# Designing a minibinder against a DUF5615 domain-containing protein

The target is a bacterial DUF5615 domain-containing protein.

Target sequence: MNAVIDEDLHRSFGVILSELGFTIFDIRDHVLRGHQDDEIFQFAQTHKAVLFSGDLGFSNTLSFPLGTHCGIVILRFPNAMSTKMINNIVKKLLGKLKTNDYVGNLIIVSPGKLRIRRHKKNRKS

Starting binder: MSKEEELKEFLEYIYKFMLKEIKEEGIEEKDIKEWKKEYKNQLYIIFKGEVSDDVLLYFLNQIFN

The predicted pose of the binder on its target:
């Protein structure tokens, strides 16, 4: 799977996601640095990528409707927590997730909790 | 500072953050117990092996009571 990493996350988080099997697109390496949330979201859509960010603005399902994207993951951690600790916790919390846990879904990762808001799947029955 | 004391302080810091989340999301009093339980379960898995299991469980139960 592809992953877009928003500029508010430490670059070393890309190493963690690579270890989990993602192909990484860091916003800082593209001409989107300093761009608005819509532009970052569209970049993730173009690359069919899971969007990883620390910005709770991406949790707004009116702006970013469930089922319309490849996944949004929000890291919600205290500001003073070290990058190494955040990366370790996130790697452990994400370590069992599979593609269908991401696609179309909103995931919020906290130091001791992982929450998935799932899109109601269309089924032909 | 011992490894146990560092871990305890860190878990207390995480607890304060959890309380901030609960407040910001408007979690009702009846649901706070389950929020604490989920935090305890995940933090046990994350920090298992850093100290003895007895010390880790004692800290988690004391802090996330």
């Amino acid at each position: 799977m592809n992953a877009v990493i928003d500029e508010d996350l430490h670059r070393s988080f890309g190493v963690i996601l690579s270890e989990l099997g993602f192909t990484i697109f860091d916003i800082r390496d593209h001409v989107l640095r300093g761009h608005q949330d819509d532009e970052i979201f569209q970049f993730a859509q173009t690359h069919k990528a899971v969007l990883f960010s620390g910005d709770l603005g991406f949790s707004n399902t009116l702006s970013f409707p469930l089922g319309t994207h490849c996944g949004i993951v929000i890291l919600r951690f205290p500001n003073a927590m070290s990058t190494k600790m955040i990366n370790n916790i996130v790697k452990k919390l994400l370590g069992k997730l599979k593609t269908n846990d991401y696609v179309g879904n909103l995931i919020i990762v906290s130091p001791g909790k992982l929450r998935i808001r799932r899109h109601k799947k269309n089924r032909k029955s | 500072m011992s490894k146990e004391e560092e871990l305890k302080e860190f878990l207390e810091y995480i607890y304060k953050f959890m309380l901030k989340e609960i407040k910001e999301e408007g979690i009702e009093e009846k649901d706070i117990k389950e929020w604490k339980k989920e935090y305890k379960n995940q933090l046990y898995i994350i920090f298992k092996g850093e100290v003895s299991d007895d010390v880790l469980l004692y800290f988690l139960n004391q802090i996330f009571n």

Every structure and binding outcome here is a computed prediction, and none has been measured.

## Round 1

Problem: Is the Y39M+I46V variant a weaker or stronger partner for the target?

Solution: Far weaker, the prediction says. In the starting binder's second helix, Tyr39 rests against target Pro111, Gly112 and Lys113, while Ile46 meets target Ile89, Lys92 and Leu93. The variant cannot be placed reliably. Removing a ring and shortening a hydrophobic side chain may loosen both patches. The starting design stays.

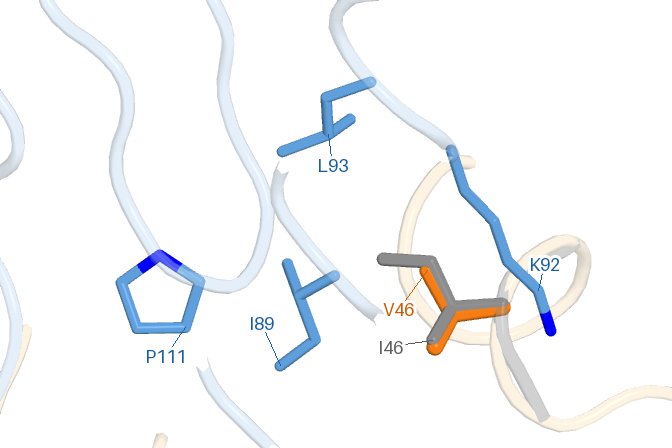
I46V overlaid on the earlier pose, with the old side chain gray, the new one orange, and target Ile89, Lys92, Leu93 and Pro111 blue. These views use one predicted model apiece and draw its polar contacts as dashes; the text counts only contacts that most of the models share.

## Round 2

Problem: Weaker or stronger: the binder with F10K+F17Q+E21D+E24S?

Solution: Much weaker, as modelled. Along the binder's first helix, Phe10 covers target Met81 and Met85, and Phe17 sits among target Arg76, Phe77, Pro78 and Pro111. Binder Glu21 hydrogen-bonds to target Ser110, and binder Glu24 forms a salt bridge with target Arg76. No convincing complex emerges, plausibly because polar replacements give up nonpolar packing and shorter ones lose reach. We keep the starting design.

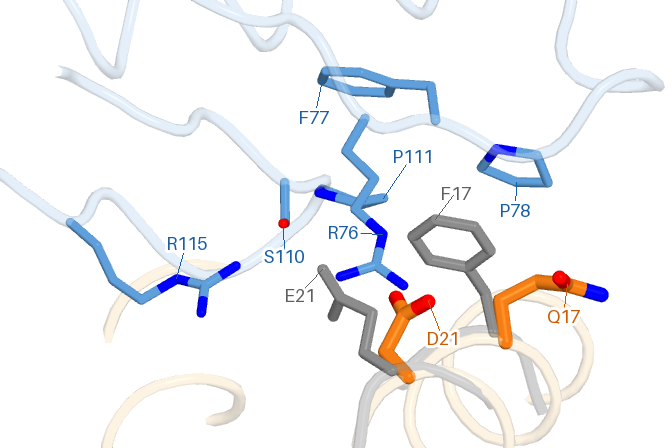
F17Q+E21D overlaid on the earlier pose, near target Arg76, Phe77, Pro78 and Ser110.

## Round 3

Problem: If Y39K+Q42E went into the binder, would the complex be more or less stable?

Solution: Far less stable, by prediction. Binder Tyr39 and Gln42 both touch target Gly112, and Gln42 also reaches target Leu93. The variant has no dependable binding position. Charges may be costly against these uncharged residues, and the tyrosine ring is gone too. Neither mutation is kept.

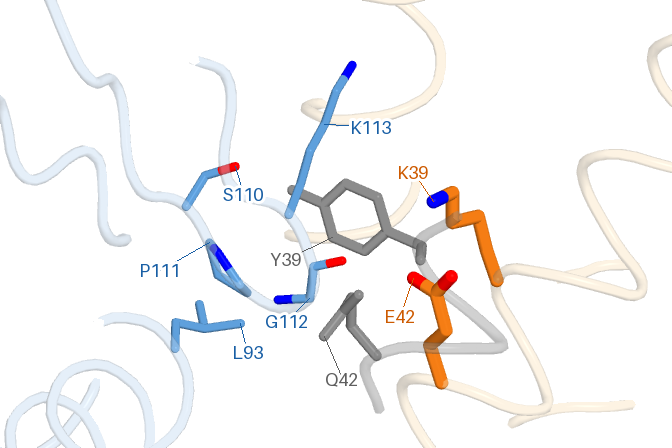
Y39K+Q42E beside target Leu93, Pro111, Gly112 and Lys113.

## Round 4

Problem: Is Y13W+Y39V a neutral change as far as binding goes?

Solution: No, it is predicted to be highly detrimental, and it is dropped. Binder Tyr13 lies on target Pro78 and Ala80, hydrogen-bonding to the latter's backbone. Tryptophan is bulkier and lacks the hydroxyl, while valine offers little of binder Tyr39's flat surface. The new contacts are uncertain, but three setbacks now share the loss of Tyr39.

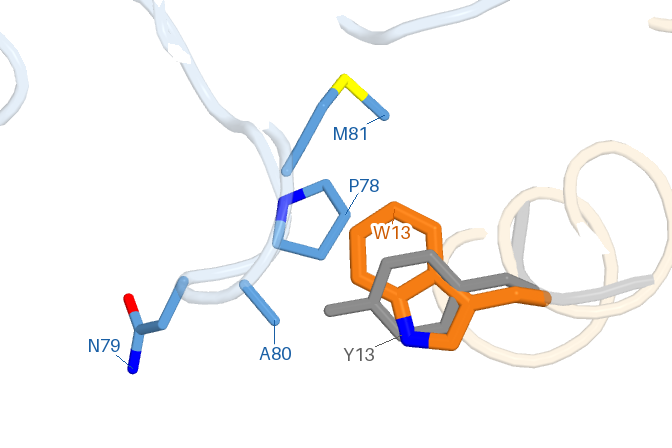
Y13W overlaid on the earlier pose, beside target Pro78, Asn79, Ala80 and Met81.

## Round 5

Problem: Would K37Q+Q42N be a step backward for this binder?

Solution: No, a predicted step forward. Binder Asn42 keeps glutamine's contacts with target Leu93 and Gly112 and adds a hydrogen bond to the Gly112 backbone. Being one carbon shorter may position the amide better. Binder position 37 makes no lasting contact either way, so Q42N is the likelier cause, though it is not tested alone. This becomes the best design so far.

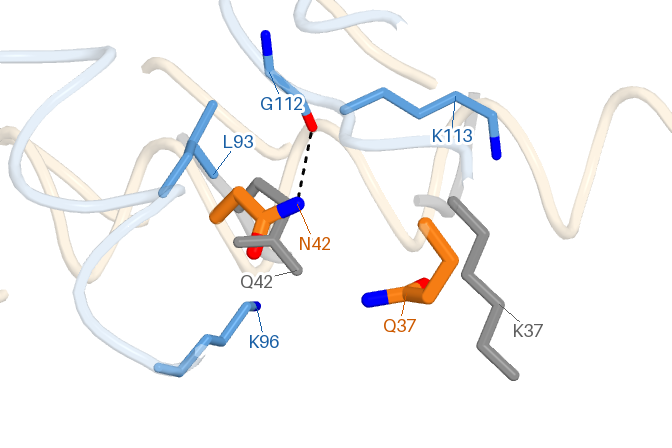
K37Q+Q42N with target Leu93, Lys96, Gly112 and Lys113.

## Round 6

Problem: Does F10M+E25D+E38A+F47L make this binder stickier to the target?

Solution: No, about equally sticky in the prediction. Binder Met10 and Leu47 still reach target Met85, and binder Asp25 still pairs with target Arg76 and Arg115. Binder Ala38 loses the salt bridge to target Lys113, while binder Glu21 gains one to Arg76. The losses may be minor or offset. These mutations are not carried forward.

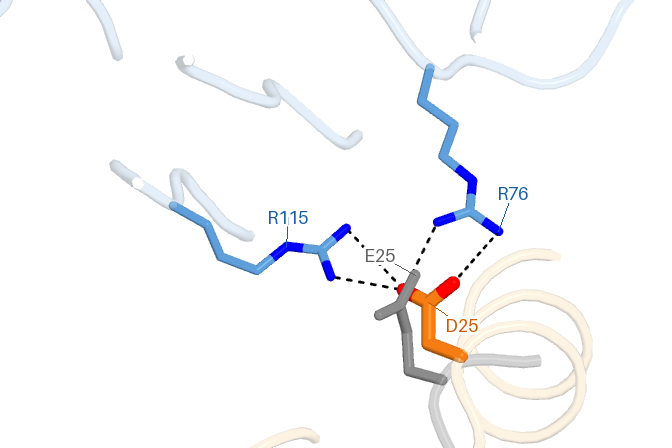
E25D with target Arg76 and Arg115.

## Round 7

Problem: Is the E21M+Y39D variant a weaker or stronger partner?

Solution: Much weaker, it appears from the modelling, so it is set aside. Methionine is a poor substitute in binder Glu21's hydrogen bond to target Ser110. Aspartate puts a small, charged group where binder Tyr39 covers the target's Pro111–Lys113 stretch. Either could explain why no credible complex forms.

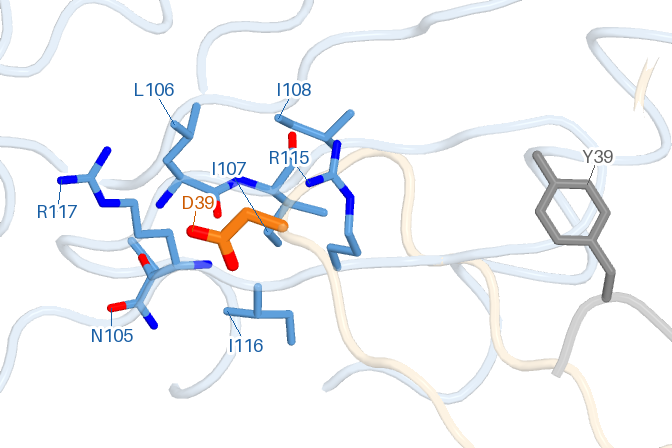
Y39D overlaid on the earlier pose, with target Asn105 to Ile108 and Arg115 to Arg117.

## Round 8

Problem: Weaker or stronger: the binder with Y13M+L57K?

Solution: Stronger, as computed. Binder Met13 gives up tyrosine's hydrogen bond but keeps target Pro78 and Ala80 and adds Met81. A flexible, nonpolar chain may follow this loop better than a rigid ring. Position 57, in the binder's third helix, has no consistent target contact, though it could help indirectly. Both mutations join the best design so far.

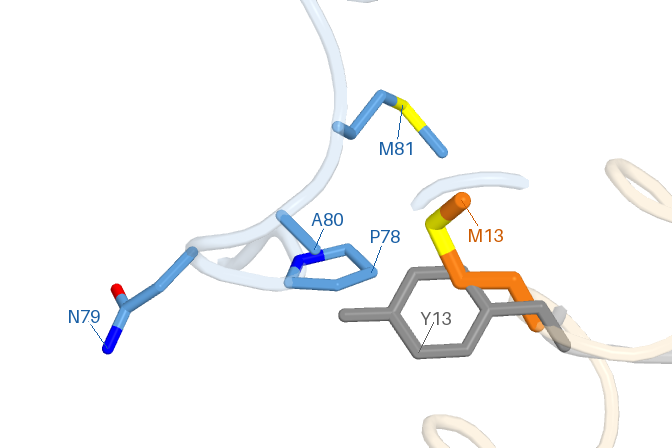
Y13M against target Pro78, Asn79, Ala80 and Met81.

## Round 9

Problem: With E25K+L43F+I46L+F47Y in the binder, would the complex be more or less stable?

Solution: Much less stable, the calculation suggests, and the binder sits differently. Its residues 43, 46 and 47 leave target Gly112 and the helix bearing Met85 and Ile89 for target Ile108 and Arg115 to Arg117. Binder Lys25 pairs with target Asp38, whereas glutamate pairs with Arg76 and Arg115. Charge reversal and altered packing may both disfavor the original fit. The variant is discarded.

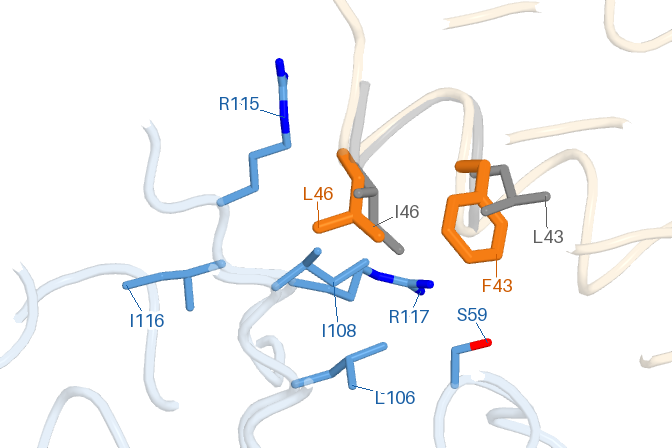
L43F+I46L, with the old binder overlaid on the new pose, near target Ile108, Arg115, Ile116 and Arg117.

## Round 10

Problem: Is F10R+E21R neutral for binding?

Solution: No, it is expected to be detrimental. Binder Arg10 still touches target Met85. Binder Glu21, however, bonds with target Ser110 and Arg115, and its replacement brings positive charge close to target Arg76 and Arg115. Binder Glu25 also loses its bridge to Arg76, and binder Trp35 its contact with Arg115. Repulsion is a reasonable explanation, and neither mutation stays.

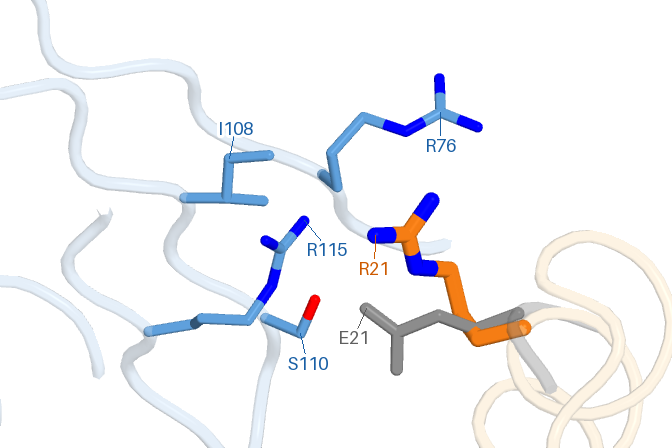
E21R among target Arg76, Ile108, Ser110 and Arg115.

## Round 11

Problem: Would F17V+E25D+E38L+L43R be a step backward?

Solution: Yes, predicted binding worsens sharply, with no trustworthy placement. Round 6 tolerates E25D and the loss of binder Glu38's charge, which shifts suspicion to the other two mutations. Valine may underfill binder Phe17's site by target Pro78 and Pro111, and arginine adds charge where binder Leu43 meets target Gly112. The best design so far stands.

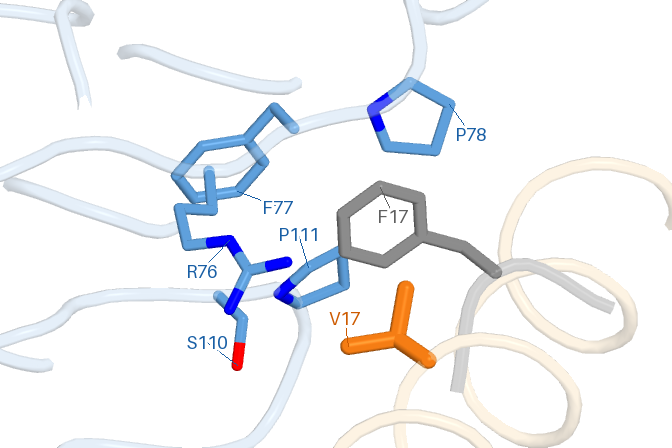
F17V beside target Arg76, Phe77, Pro78 and Pro111.

## Round 12

Problem: Does K8R+F10L+I45F+Q62E make the binder stickier?

Solution: Yes, stickier by prediction. Binder Phe45 lies against target Lys92 and Lys96, where isoleucine has no regular contact, and lysine's long carbon chain can suit a ring. Binder Leu10 retains target Met85, binder Phe47 gains target Ile89, and binder positions 8 and 62 stay off the interface. No single mutation can take the credit, and all four enter the best design so far.

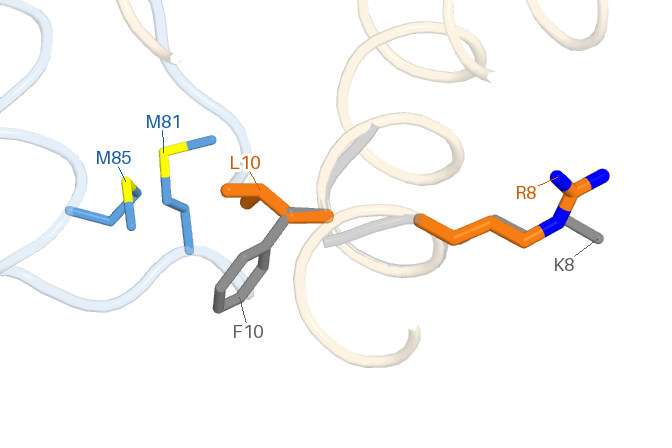
K8R+F10L with target Met81 and Met85.

## Round 13

Problem: Is the L10K+M13L+E25L+Y39D variant a weaker or stronger partner?

Solution: Far weaker, according to the prediction, and it is not kept. The mutations alter the binder's packing against target Met85 and the Pro78–Met81 loop, remove an acid facing target Arg76 and Arg115, and take Tyr39 away from target Gly112 and Lys113. Without a reliable structure, we cannot apportion the blame.

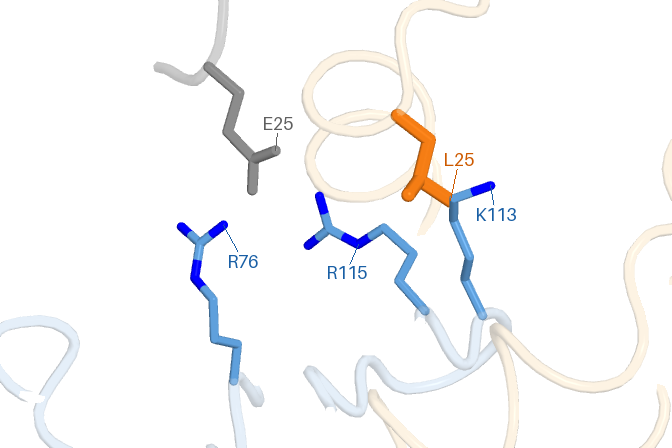
E25L overlaid on the earlier pose, near target Arg76, Lys113 and Arg115.

## Round 14

Problem: Weaker or stronger: the binder with K20M+S52A?

Solution: Neither, as predicted binding is about the same. Binder position 20 lies in the first helix and position 52 in a loop, and neither engages the target steadily before or after. The best design so far is unchanged.

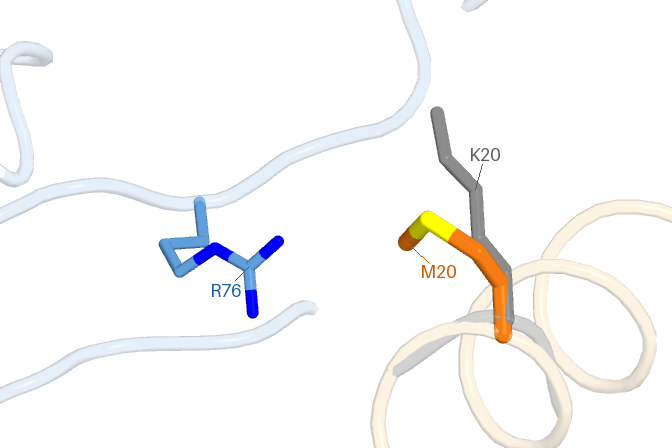
K20M with target Arg76.

## Round 15

Problem: If K40R+F45E went into the binder, would the complex be more or less stable?

Solution: About equally stable, as modelled. Binder position 40 remains off the interface, while Glu45 gives up phenylalanine's contacts with target Lys92 and Lys96. Those contacts therefore seem dispensable, a caution against crediting round 12 to its most visible new interaction. We retain Lys40 and Phe45.

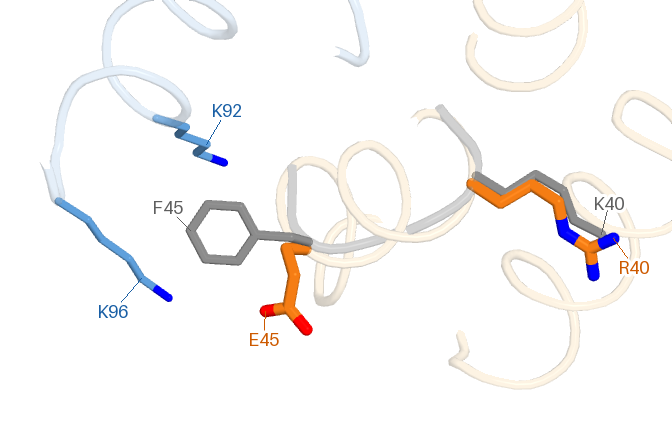
K40R+F45E with target Lys92 and Lys96.

## Round 16

Problem: Is R8K+I27V+W35Y+E50V a neutral change for binding?

Solution: Yes, roughly neutral by computation. Binder Tyr35 keeps target Lys113 but loses Arg115, and binder Glu21 loses its bridge to target Arg76, perhaps cushioned by neighboring acids. Binder positions 8 and 27 have no persistent target contact, and binder Glu50 only grazes target Asn88 to begin with. Nothing is carried forward.

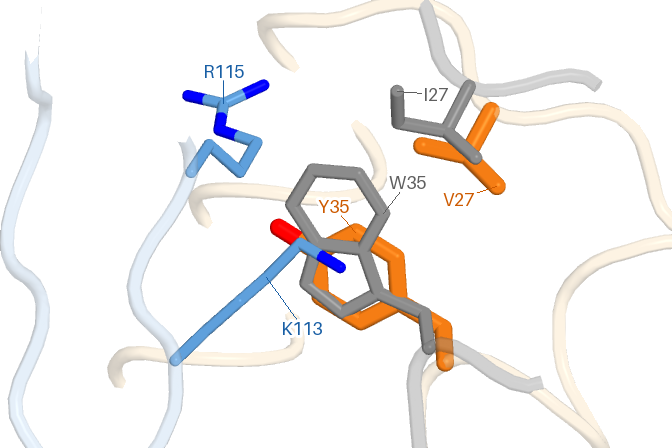
I27V+W35Y with target Lys113 and Arg115.

## Round 17

Problem: Would Y39P+F45V be a step backward?

Solution: Yes, expected binding worsens greatly, and no clear complex emerges. Since round 15 tolerates losing binder Phe45, proline is the likelier cause. It removes the ring lying on target Gly112 and Lys113 and, lacking a backbone amide hydrogen, may disrupt the binder's second helix. The pair is dropped.

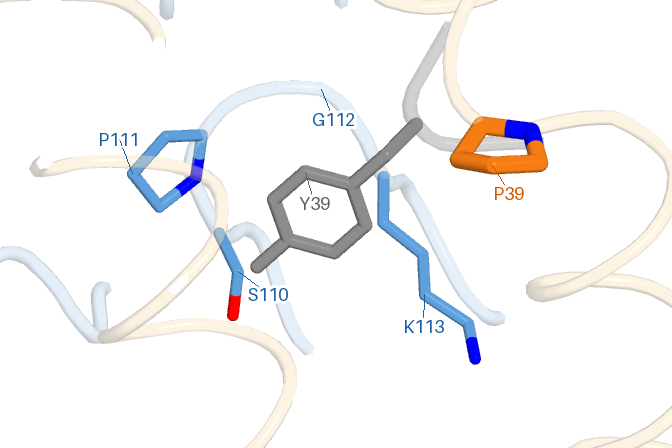
Y39P beside target Ser110, Pro111, Gly112 and Lys113.

## Round 18

Problem: Does F17L+E21D+E25K+E38L make the binder stickier?

Solution: No, far less sticky in the prediction, and it is rejected. The binder loses its ring beside target Phe77 and Pro78 and its acid beside target Lys113. Of the acids facing target Arg76 and Arg115, one shortens and another becomes positive. Packing and charge pairing probably suffer together, though the new contacts cannot be established.

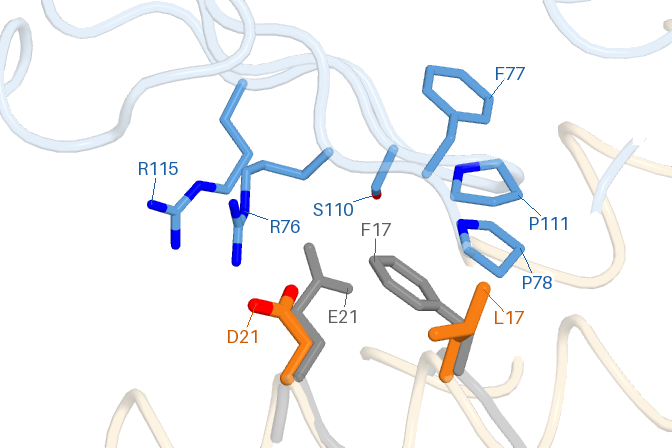
F17L+E21D near target Arg76, Phe77, Pro78, Ser110 and Arg115.

## Round 19

Problem: Is the I14M+Y39H variant a weaker or stronger partner?

Solution: Weaker, the modelling indicates. Binder Met14 keeps target Met81 and Pro111, and binder His39 keeps target Gly112 and Lys113, though binder Phe47 loses target Ile89. These contacts explain little of the decline. It is milder than in other variants lacking Tyr39, perhaps because histidine preserves a flat ring. Neither mutation is adopted.

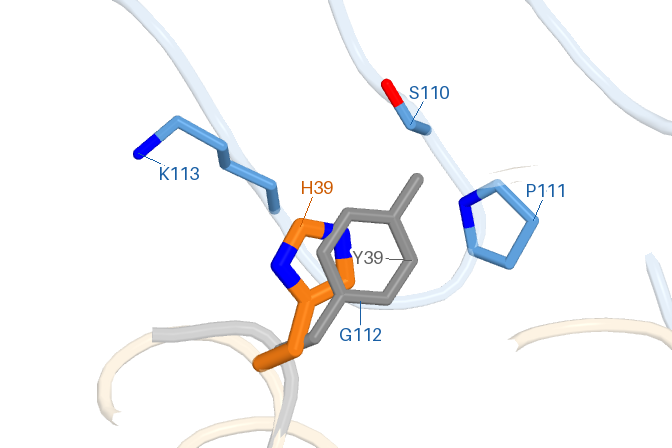
Y39H beside target Ser110, Pro111, Gly112 and Lys113.

## What the target wants from a binder

The overall best design comes from round 12 and carries K8R+F10L+Y13M+K37Q+Q42N+I45F+L57K+Q62E. It is predicted to bind far better than the start, with a confidently modelled interface.

Final binder: MSKEEELRELLEMIYKFMLKEIKEEGIEEKDIKEWKQEYKNNLYFIFKGEVSDDVLKYFLNEIFN

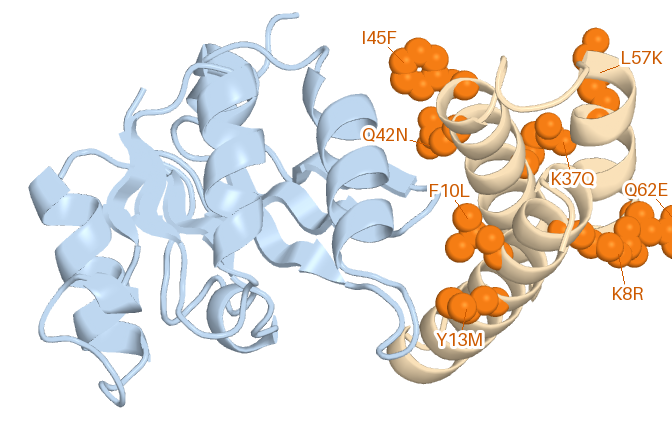
The final complex, with the target pale blue, the binder pale orange, and side chains that differ from the start as orange spheres.

On the binder's first helix, the predictions favor nonpolar packing followed by acids. Phe17 sits by target Phe77, Pro78 and Pro111, supported by binder Ile14 and a flexible Met13 against target Met81. Binder Glu21, Glu24 and Glu25 then face the positive patch of target Arg76 and Arg115.

On the second helix, they favor Tyr39's ring against target Gly112 and Lys113, with the short amide of binder Asn42 bonding to the Gly112 backbone. The binder's hydrophobic Leu43 also meets Gly112, while its Ile46 and Phe47 cover the target helix from Met85 to Leu93. Binder positions 10, 35, 38 and 45 appear more forgiving, and Asp25 and Leu47 are tolerated.

The predictions argue against replacing binder Phe17 or Tyr39, putting proline in the second helix, or placing positive charge at binder positions 21 and 25. Because every round combines mutations, each of these preferences remains an inference.